Editing a minibinder against a Paracoccaceae gene transfer agent family protein

The binder covers a largely helical surface on a gene transfer agent family protein from Paracoccaceae, where nonpolar side chains are bordered by charged ones. It has 64 residues in two helices. All structures and binding changes here are computed, and none is measured in the lab.

Target: MVNAYRGEVAIDVNGETQVMRLTLGALASLEARLESGSLVALVSRFEEGSFRAADLAVLISAGLGMEEDEVLRAEFGGGPMAAARAAAQLLKVTFALPEAEESQ

Starting binder: SKAEQIDRLVREFMTPIARHVRQYLEVQAAGEGEDLDARRAEILRRYDRTVDEYTRRGAAIAAQ

Backbone model:
């Protein structure tokens, strides 16, 4: 069972359902990776059309505790779009941590 | 090809997602104020709708 209140996002990786979570270690890694501006810098790249697969890999790596290279080589159930969906859900939890309810 | 269509869809997906994140962060940066909770909730609802829409489109391409 996945609980979005706890920042949990399900993702199928290499034929197995895994649960992504934002641990304190994952948050620290994201902040270090995104140093100045953090989410703002990432958002600016997406808006400018400079999206890279590595940007998704950073989010998924932080959520799963997998190496980024391993993430880039993994097979995701539902393919690249399913991985992007899961990354977007994790991103939502990351920037909207005070939000815990579904009815909004 | 299907792979190319999916790759394009993923790239198209990230643009509205980024716009939603920026809007949310701008509301957060404004700090305390009237209706901030309502504005944040609406942005998150649109976020979820965008995710759902693109997920369905991806499934449709894969099923071709």
């Amino acid at each position: 069972m996945v609980n979005a209140y706890r920042g949990e996002v399900a993702i199928d990786v290499n034929g197995e359902t895994q649960v992504m979570r934002l641990t304190l270690g994952a948050l620290a890694s994201l902040e270090a990776r995104l140093e100045s501006g953090s989410l703002v810098a990432l958002v600016s790249r997406f808006e400018e059309g400079s999206f890279r697969a590595a940007d998704l890999a950073v989010l998924i790596s932080a959520g799963l505790g997998m190496e980024e290279d391993e993430v880039l080589r993994a097979e995701f159930g539902g393919g690249p779009m399913a991985a992007a969906r899961a990354a977007a859900q994790l991103l939502k939890v990351t920037f909207a941590l005070p939000e815990a309810e579904e009815s909004q | 090809s299907k792979a190319e269509q999916i790759d394009r869809l993923v790239r198209e997906f990230m643009t509205p997602i980024a716009r939603h994140v920026r809007q949310y962060l701008e509301v957060q940066a404004a700090g305390e104020g009237e209706d901030l909770d309502a504005r944040r909730a609406e942005i998150l609802r649109r976020y979820d709708r965008t995710v759902d829409e693109y997920t369905r489109r991806g499934a449709a391409i894969a099923a071709q």

Each mutant is compared with the parent sequence, the best design so far. Edits always refer to the binder.

The first mutant has V10I and T15P. V10 rests against target F51, P80, M81 and A84, while T15 grazes F46. It is predicted to bind much more weakly, and has no reliable pose to explain why. Proline can strain a helix, but the edits are not tested separately.

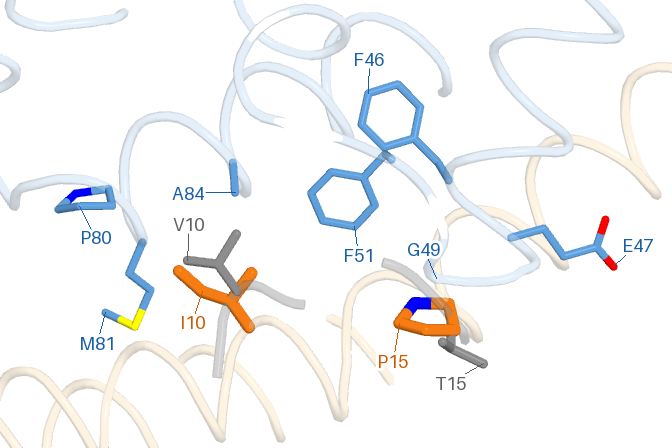
V10I and T15P near target F51, P80 and F46, with old side chains gray, new ones orange and target residues blue. Throughout, dashed lines are the polar contacts of just the one model drawn; the text follows the consensus of the predictions, so the two can differ.

Next come A18F and Y47F. A18 touches target F46 and E47; Y47 contacts target A88, K92 and F95 and hydrogen bonds to the A88 backbone. The calculation favors the pair, and both are kept. F18 reaches target V43, F46, F51, L59 and L91, probably filling a greasy pocket that alanine leaves empty. F47 stays against target A88 and K92 without the hydrogen bond.

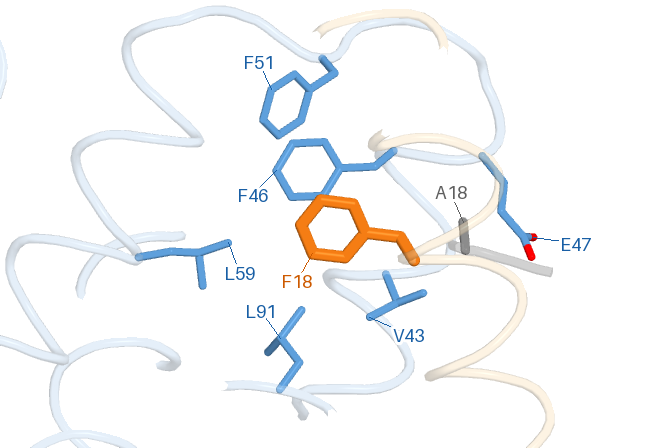
A18F with target V43, F46, F51, L59 and L91.

The third mutant combines F18W, E26L, F47L and Y54W. F18 and F47 sit as just described, while E26 and Y54 only brush target V40 and M81, respectively. It is strongly disfavored by the calculation. No dependable pose emerges; tryptophan may be too big for the pocket, though any of the edits could contribute.

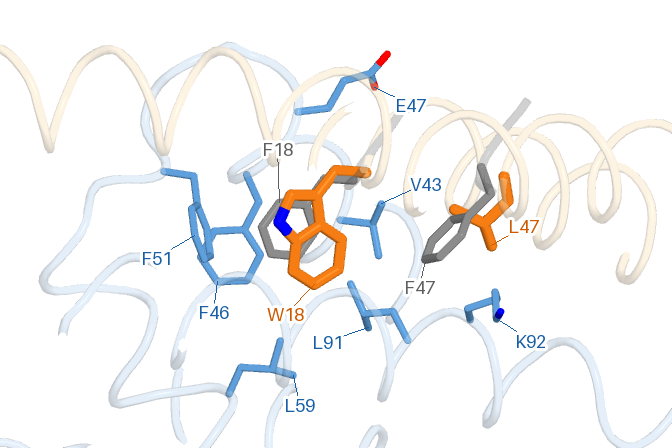
F18W and F47L with target F46, L59, L91 and K92.

L9I, T15D, L25F and R40M follow. L9 touches target M81, T15 grazes E47, L25 lies on L39, V40 and F95, and R40 forms a salt bridge with E99. Predicted binding is far weaker, with no trustworthy pose. Losing the bridge or placing aspartate near target E47 could hurt, but neither is isolated.

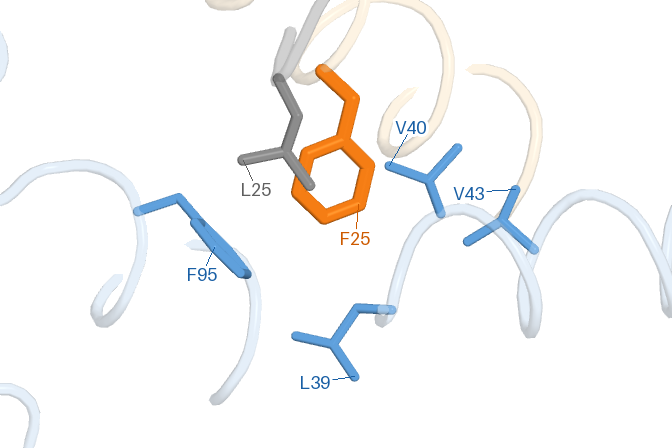
L25F with target L39, V40, V43 and F95.

V10I and T15P return alongside K2R and Y24L. K2 has no lasting contact, V10 touches target P80, M81 and A84, T15 skims E47, and Y24 contacts A96 and hydrogen bonds to E99. This mutant is predicted to bind more tightly and becomes the parent sequence. I10 keeps valine's partners, P15 meets target E47, L24 settles on F95, and R2 stays clear. The pair disfavored earlier is tolerated here, perhaps helped by F18 or the new leucine packing.

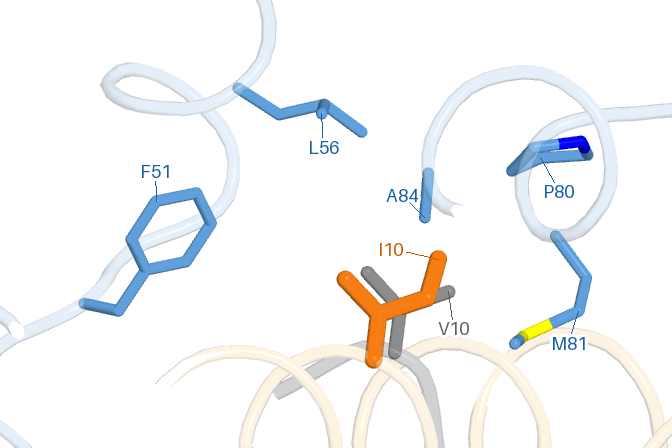
V10I with target F51, P80, M81 and A84.

The sixth mutant carries R22N and A41I. R22 makes a salt bridge with target E47, and A41 has no steady partner. The calculation disfavors it. N22 touches only target V43 and I41 stays out of contact, so the lost charge pair is the likely cost.

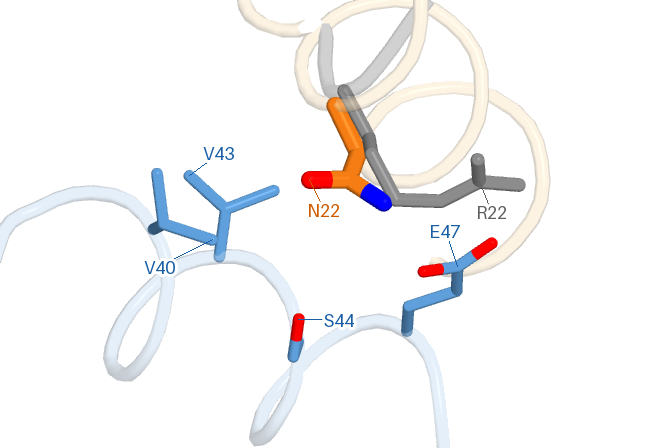
R22N with target V43, S44 and E47.

Then come F18Y and R19W, with F18 in its pocket and R19 against target E47. Binding is predicted to be weaker. Y18 keeps much of the pocket but trades target V43 and E47 for L42, while W19 finds no stable contact. A hydroxyl may suit these nonpolar surroundings poorly, although the loss at 19 could also matter.

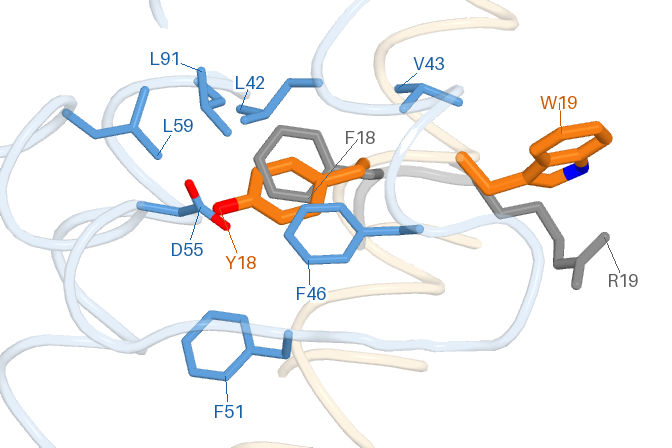
F18Y and R19W with target L42, F46, F51, L59 and L91.

Q28R and E32V alter the end of the first helix and the following loop, where neither old residue steadily touches the target. The mutant is predicted to bind more tightly, and both edits carry forward. R28 lies along target F95 and E99 and hydrogen bonds to the L97 backbone, while V32 has no steady contact. Arginine's reach plausibly extends the interface.

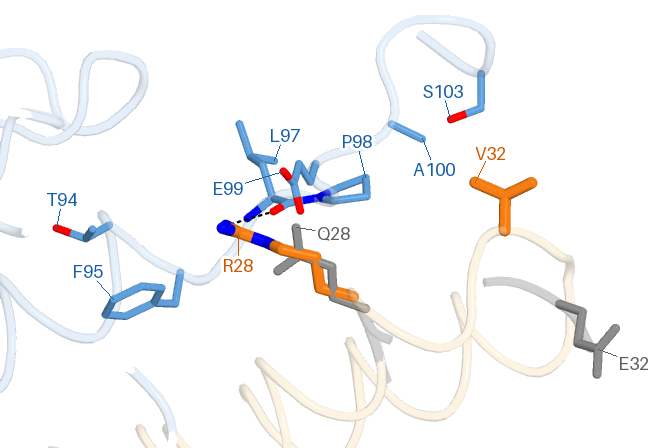
Q28R and E32V with target F95, L97, P98 and E99.

The ninth mutant has R19H and Y54E. R19 leans on target E47, and Y54 now rests on M81 and R85, hydrogen bonding to the M81 backbone. The calculation disfavors it heavily. H19 hydrogen bonds to target E47 and E54 pairs with R85, but binder I10 loses target F51, P80 and A84. The new polar links apparently cannot replace the lost packing.

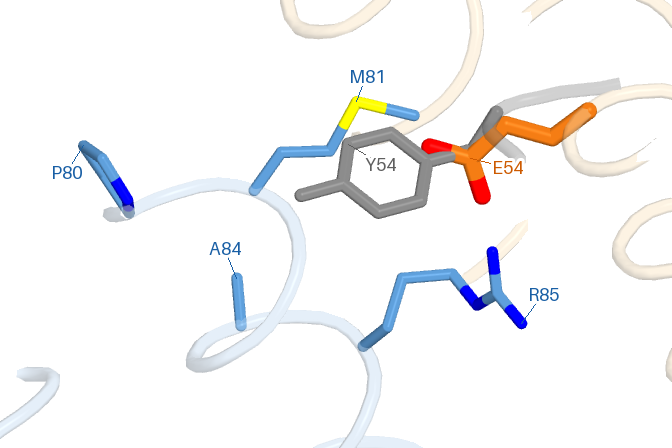
Y54E with target M81 and R85.

Next are I10M, M14Y, P15H and R22V. I10 touches target F51, P80 and A84, M14 touches F51, and P15 and R22 both meet E47. This one is predicted to bind far more weakly. Y14 hydrogen bonds to the backbone of target A84 and A88, and H15 to that of E47, but M10 loses F51 and V22 cannot make the salt bridge. Binder F18 also leaves target L59, perhaps crowded by the tyrosine.

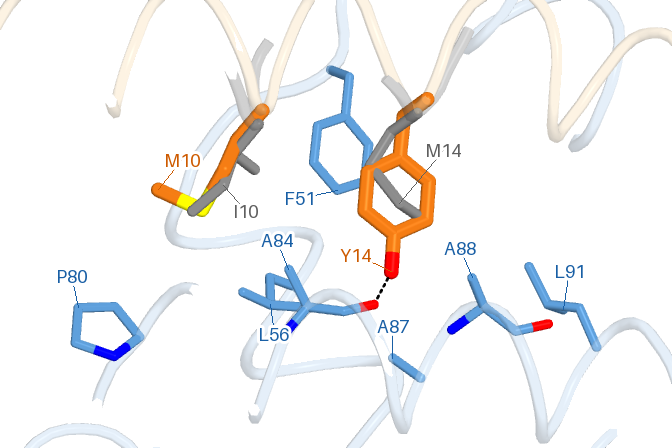
M14Y and I10M with target F51, P80, A84 and A88.

F13W and L24Y enlarge two side chains: F13 covers target A84 and A88, and L24 sits on F95. The pair is strongly disfavored by the calculation. Y24 adds a hydrogen bond to the target F95 backbone and touches A96, but W13 has no steady contact. The larger ring may not fit over the alanines.

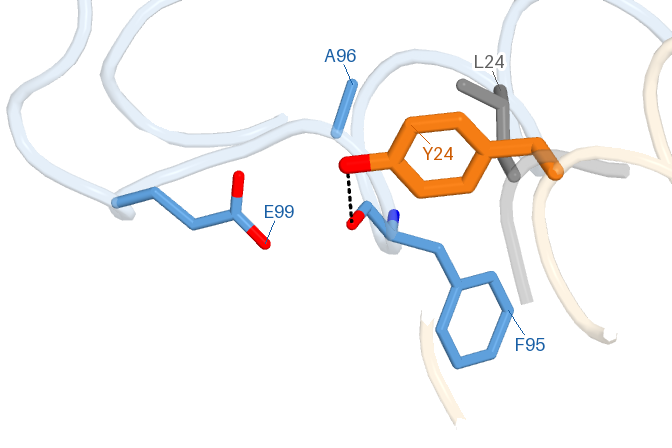
L24Y with target F95, A96 and E99.

The twelfth mutant makes M14Q and I17L, where M14 touches target F51 and I17 touches A88. Much weaker binding is predicted. L17 retains target A88, but Q14 moves to M81 and binder I10 loses its partners. A polar amide is probably a poor substitute beside the target's aromatic ring.

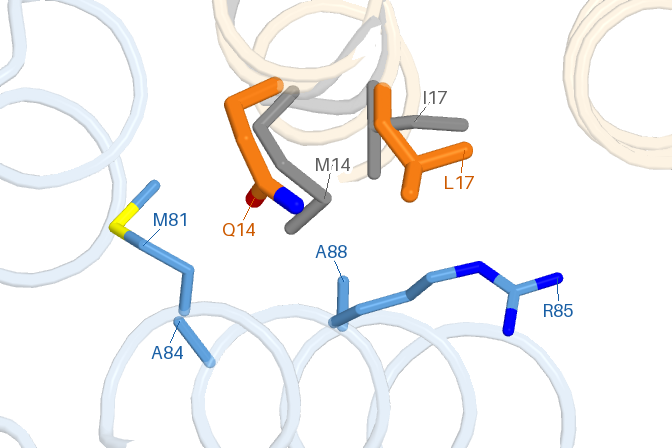
M14Q and I17L with target M81, A84 and A88, the earlier binder overlaid on the mutant's pose.

R11E and F18R follow. R11 barely reaches target F51, while F18 occupies the pocket. The calculation disfavors this mutant by a wide margin. E11 has no steady contact, and R18 keeps only target F46, hydrogen bonding to its backbone. The charged group likely avoids the greasy interior, leaving it unfilled.

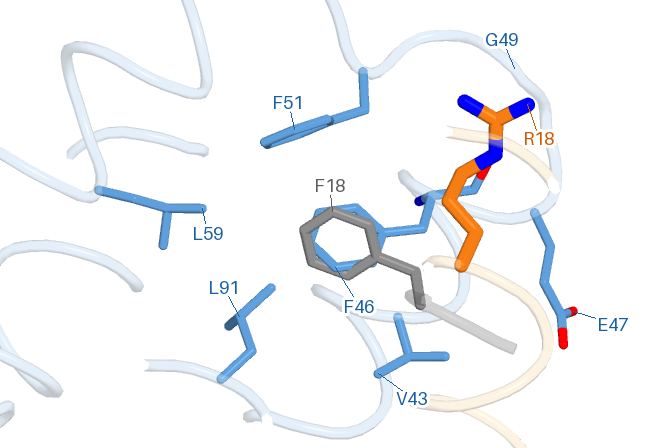
F18R with target V43, F46, F51, L59 and L91.

With R19P and F47Y, the old residues touch target E47, and target A88, L91 and K92, respectively. The mutant is predicted to bind much more weakly. P19 still meets target E47, and Y47 hydrogen bonds to the backbone of A88 and Q89 but loses L91. Another proline may distort the first helix, whose F13, P15 and I17 all lose contacts, though the tyrosine could share the blame.

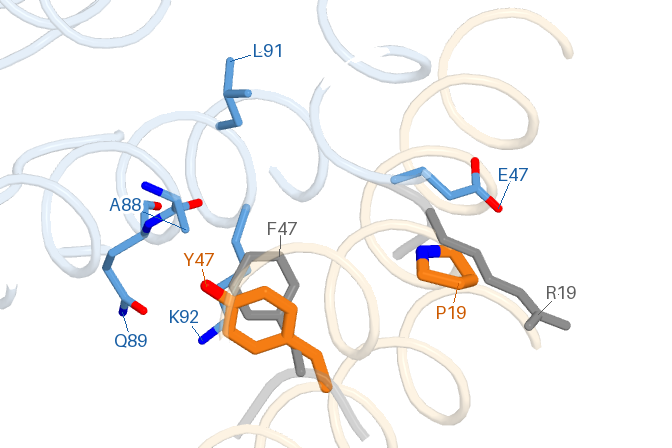
F47Y and R19P with target E47, A88, Q89, L91 and K92.

R46M and G58A change a residue with no regular target contact and one that skims target M81. Predicted binding is essentially unchanged, so the parent sequence stays. A58 now rests on target M81 and M46 remains clear, suggesting that these peripheral changes matter little.

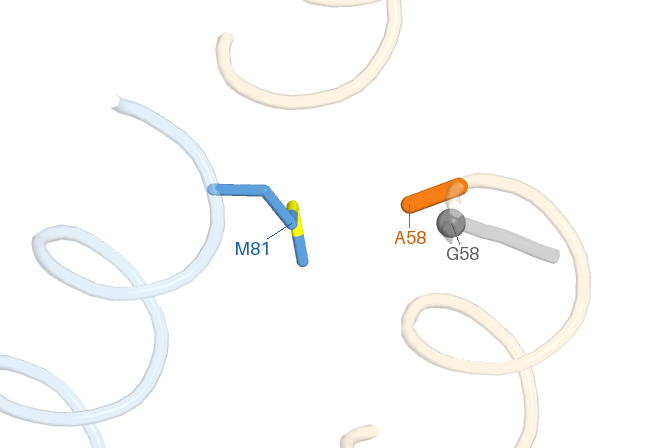
G58A with target M81.

The sixteenth mutant has V21M and D48Y. V21 nestles among target V43, L91 and F95, and D48 forms a salt bridge with K92. It is heavily disfavored by the calculation. M21 touches target A88 and L91 but gives up V43 and F95, while Y48 hydrogen bonds to K92 without offering a charge. Either the looser fit or the missing bridge could be responsible.

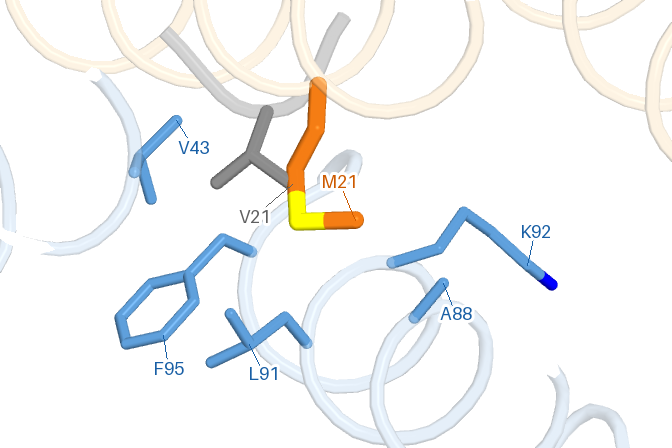
V21M with target V43, A88, L91 and F95.

L25F reappears with T55D. L25 contacts target L39 and F95, and T55 hydrogen bonds to R85. This pair is predicted to bind more tightly and joins the parent sequence. F25 adds target V43 to its partners, and D55 makes a salt bridge with R85. Both look helpful, and L25F's earlier poor showing may reflect its companion edits or a different parent.

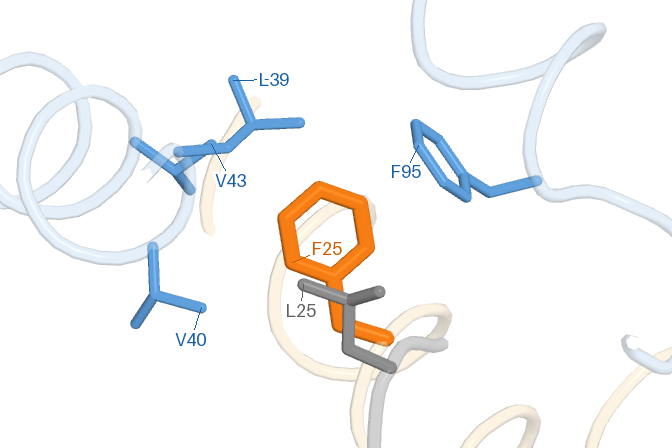
L25F with target L39, V43 and F95.

Another mutant combines R11E, F18H, R19L and F47V. R11 now hydrogen bonds to the target F51 backbone, F18 fills the pocket, R19 touches target E47, and F47 covers A88, Q89 and K92. Predicted binding is far weaker, and no credible pose results. Removing both phenylalanines probably costs substantial nonpolar packing, but individual effects cannot be separated.

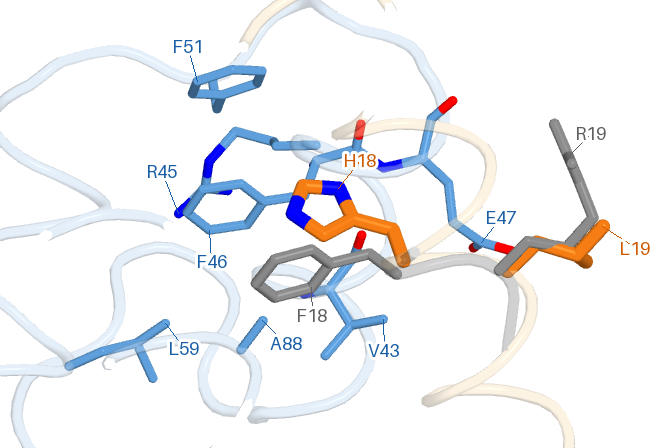
F18H and R19L with target V43, F46, E47 and L59, the mutant overlaid on the earlier design's pose.

The best design is the seventeenth mutant, carrying K2R, V10I, T15P, A18F, Y24L, L25F, Q28R, E32V, Y47F and T55D. It is predicted to bind far more tightly than the start, with a confidently modelled interface.

Final binder: SRAEQIDRLIREFMPPIFRHVRQLFEVRAAGVGEDLDARRAEILRRFDRTVDEYDRRGAAIAAQ

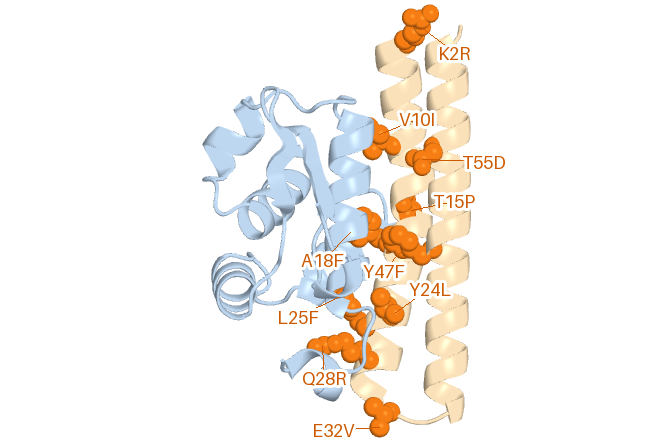
The whole final complex, with the target pale blue, the binder pale orange and side chains that differ from the start as orange spheres.

For this target, the predictions favor a nonpolar center built on binder F18, in the pocket around target V43, F46, L59 and L91. Around it they favor binder I10 and M14 near target F51, a compact V21, L24 and F25 against target F95, and F47 over target A88 and K92. At the rim they favor complementary charges, with binder R22, D48 and D55 facing target E47, K92 and R85, along with binder R28 reaching the target L97 backbone and Y54 covering target M81.

The calculations argue against polar or oversized residues at binder position 18, polar replacements at 14, tryptophan at 13, and giving up the salt bridges at 22 and 48. Extra hydrogen bonds do not rescue mutants that lose packing. Since every mutant combines edits, these preferences are inferences, and an edit disfavored in one combination can be favored in another.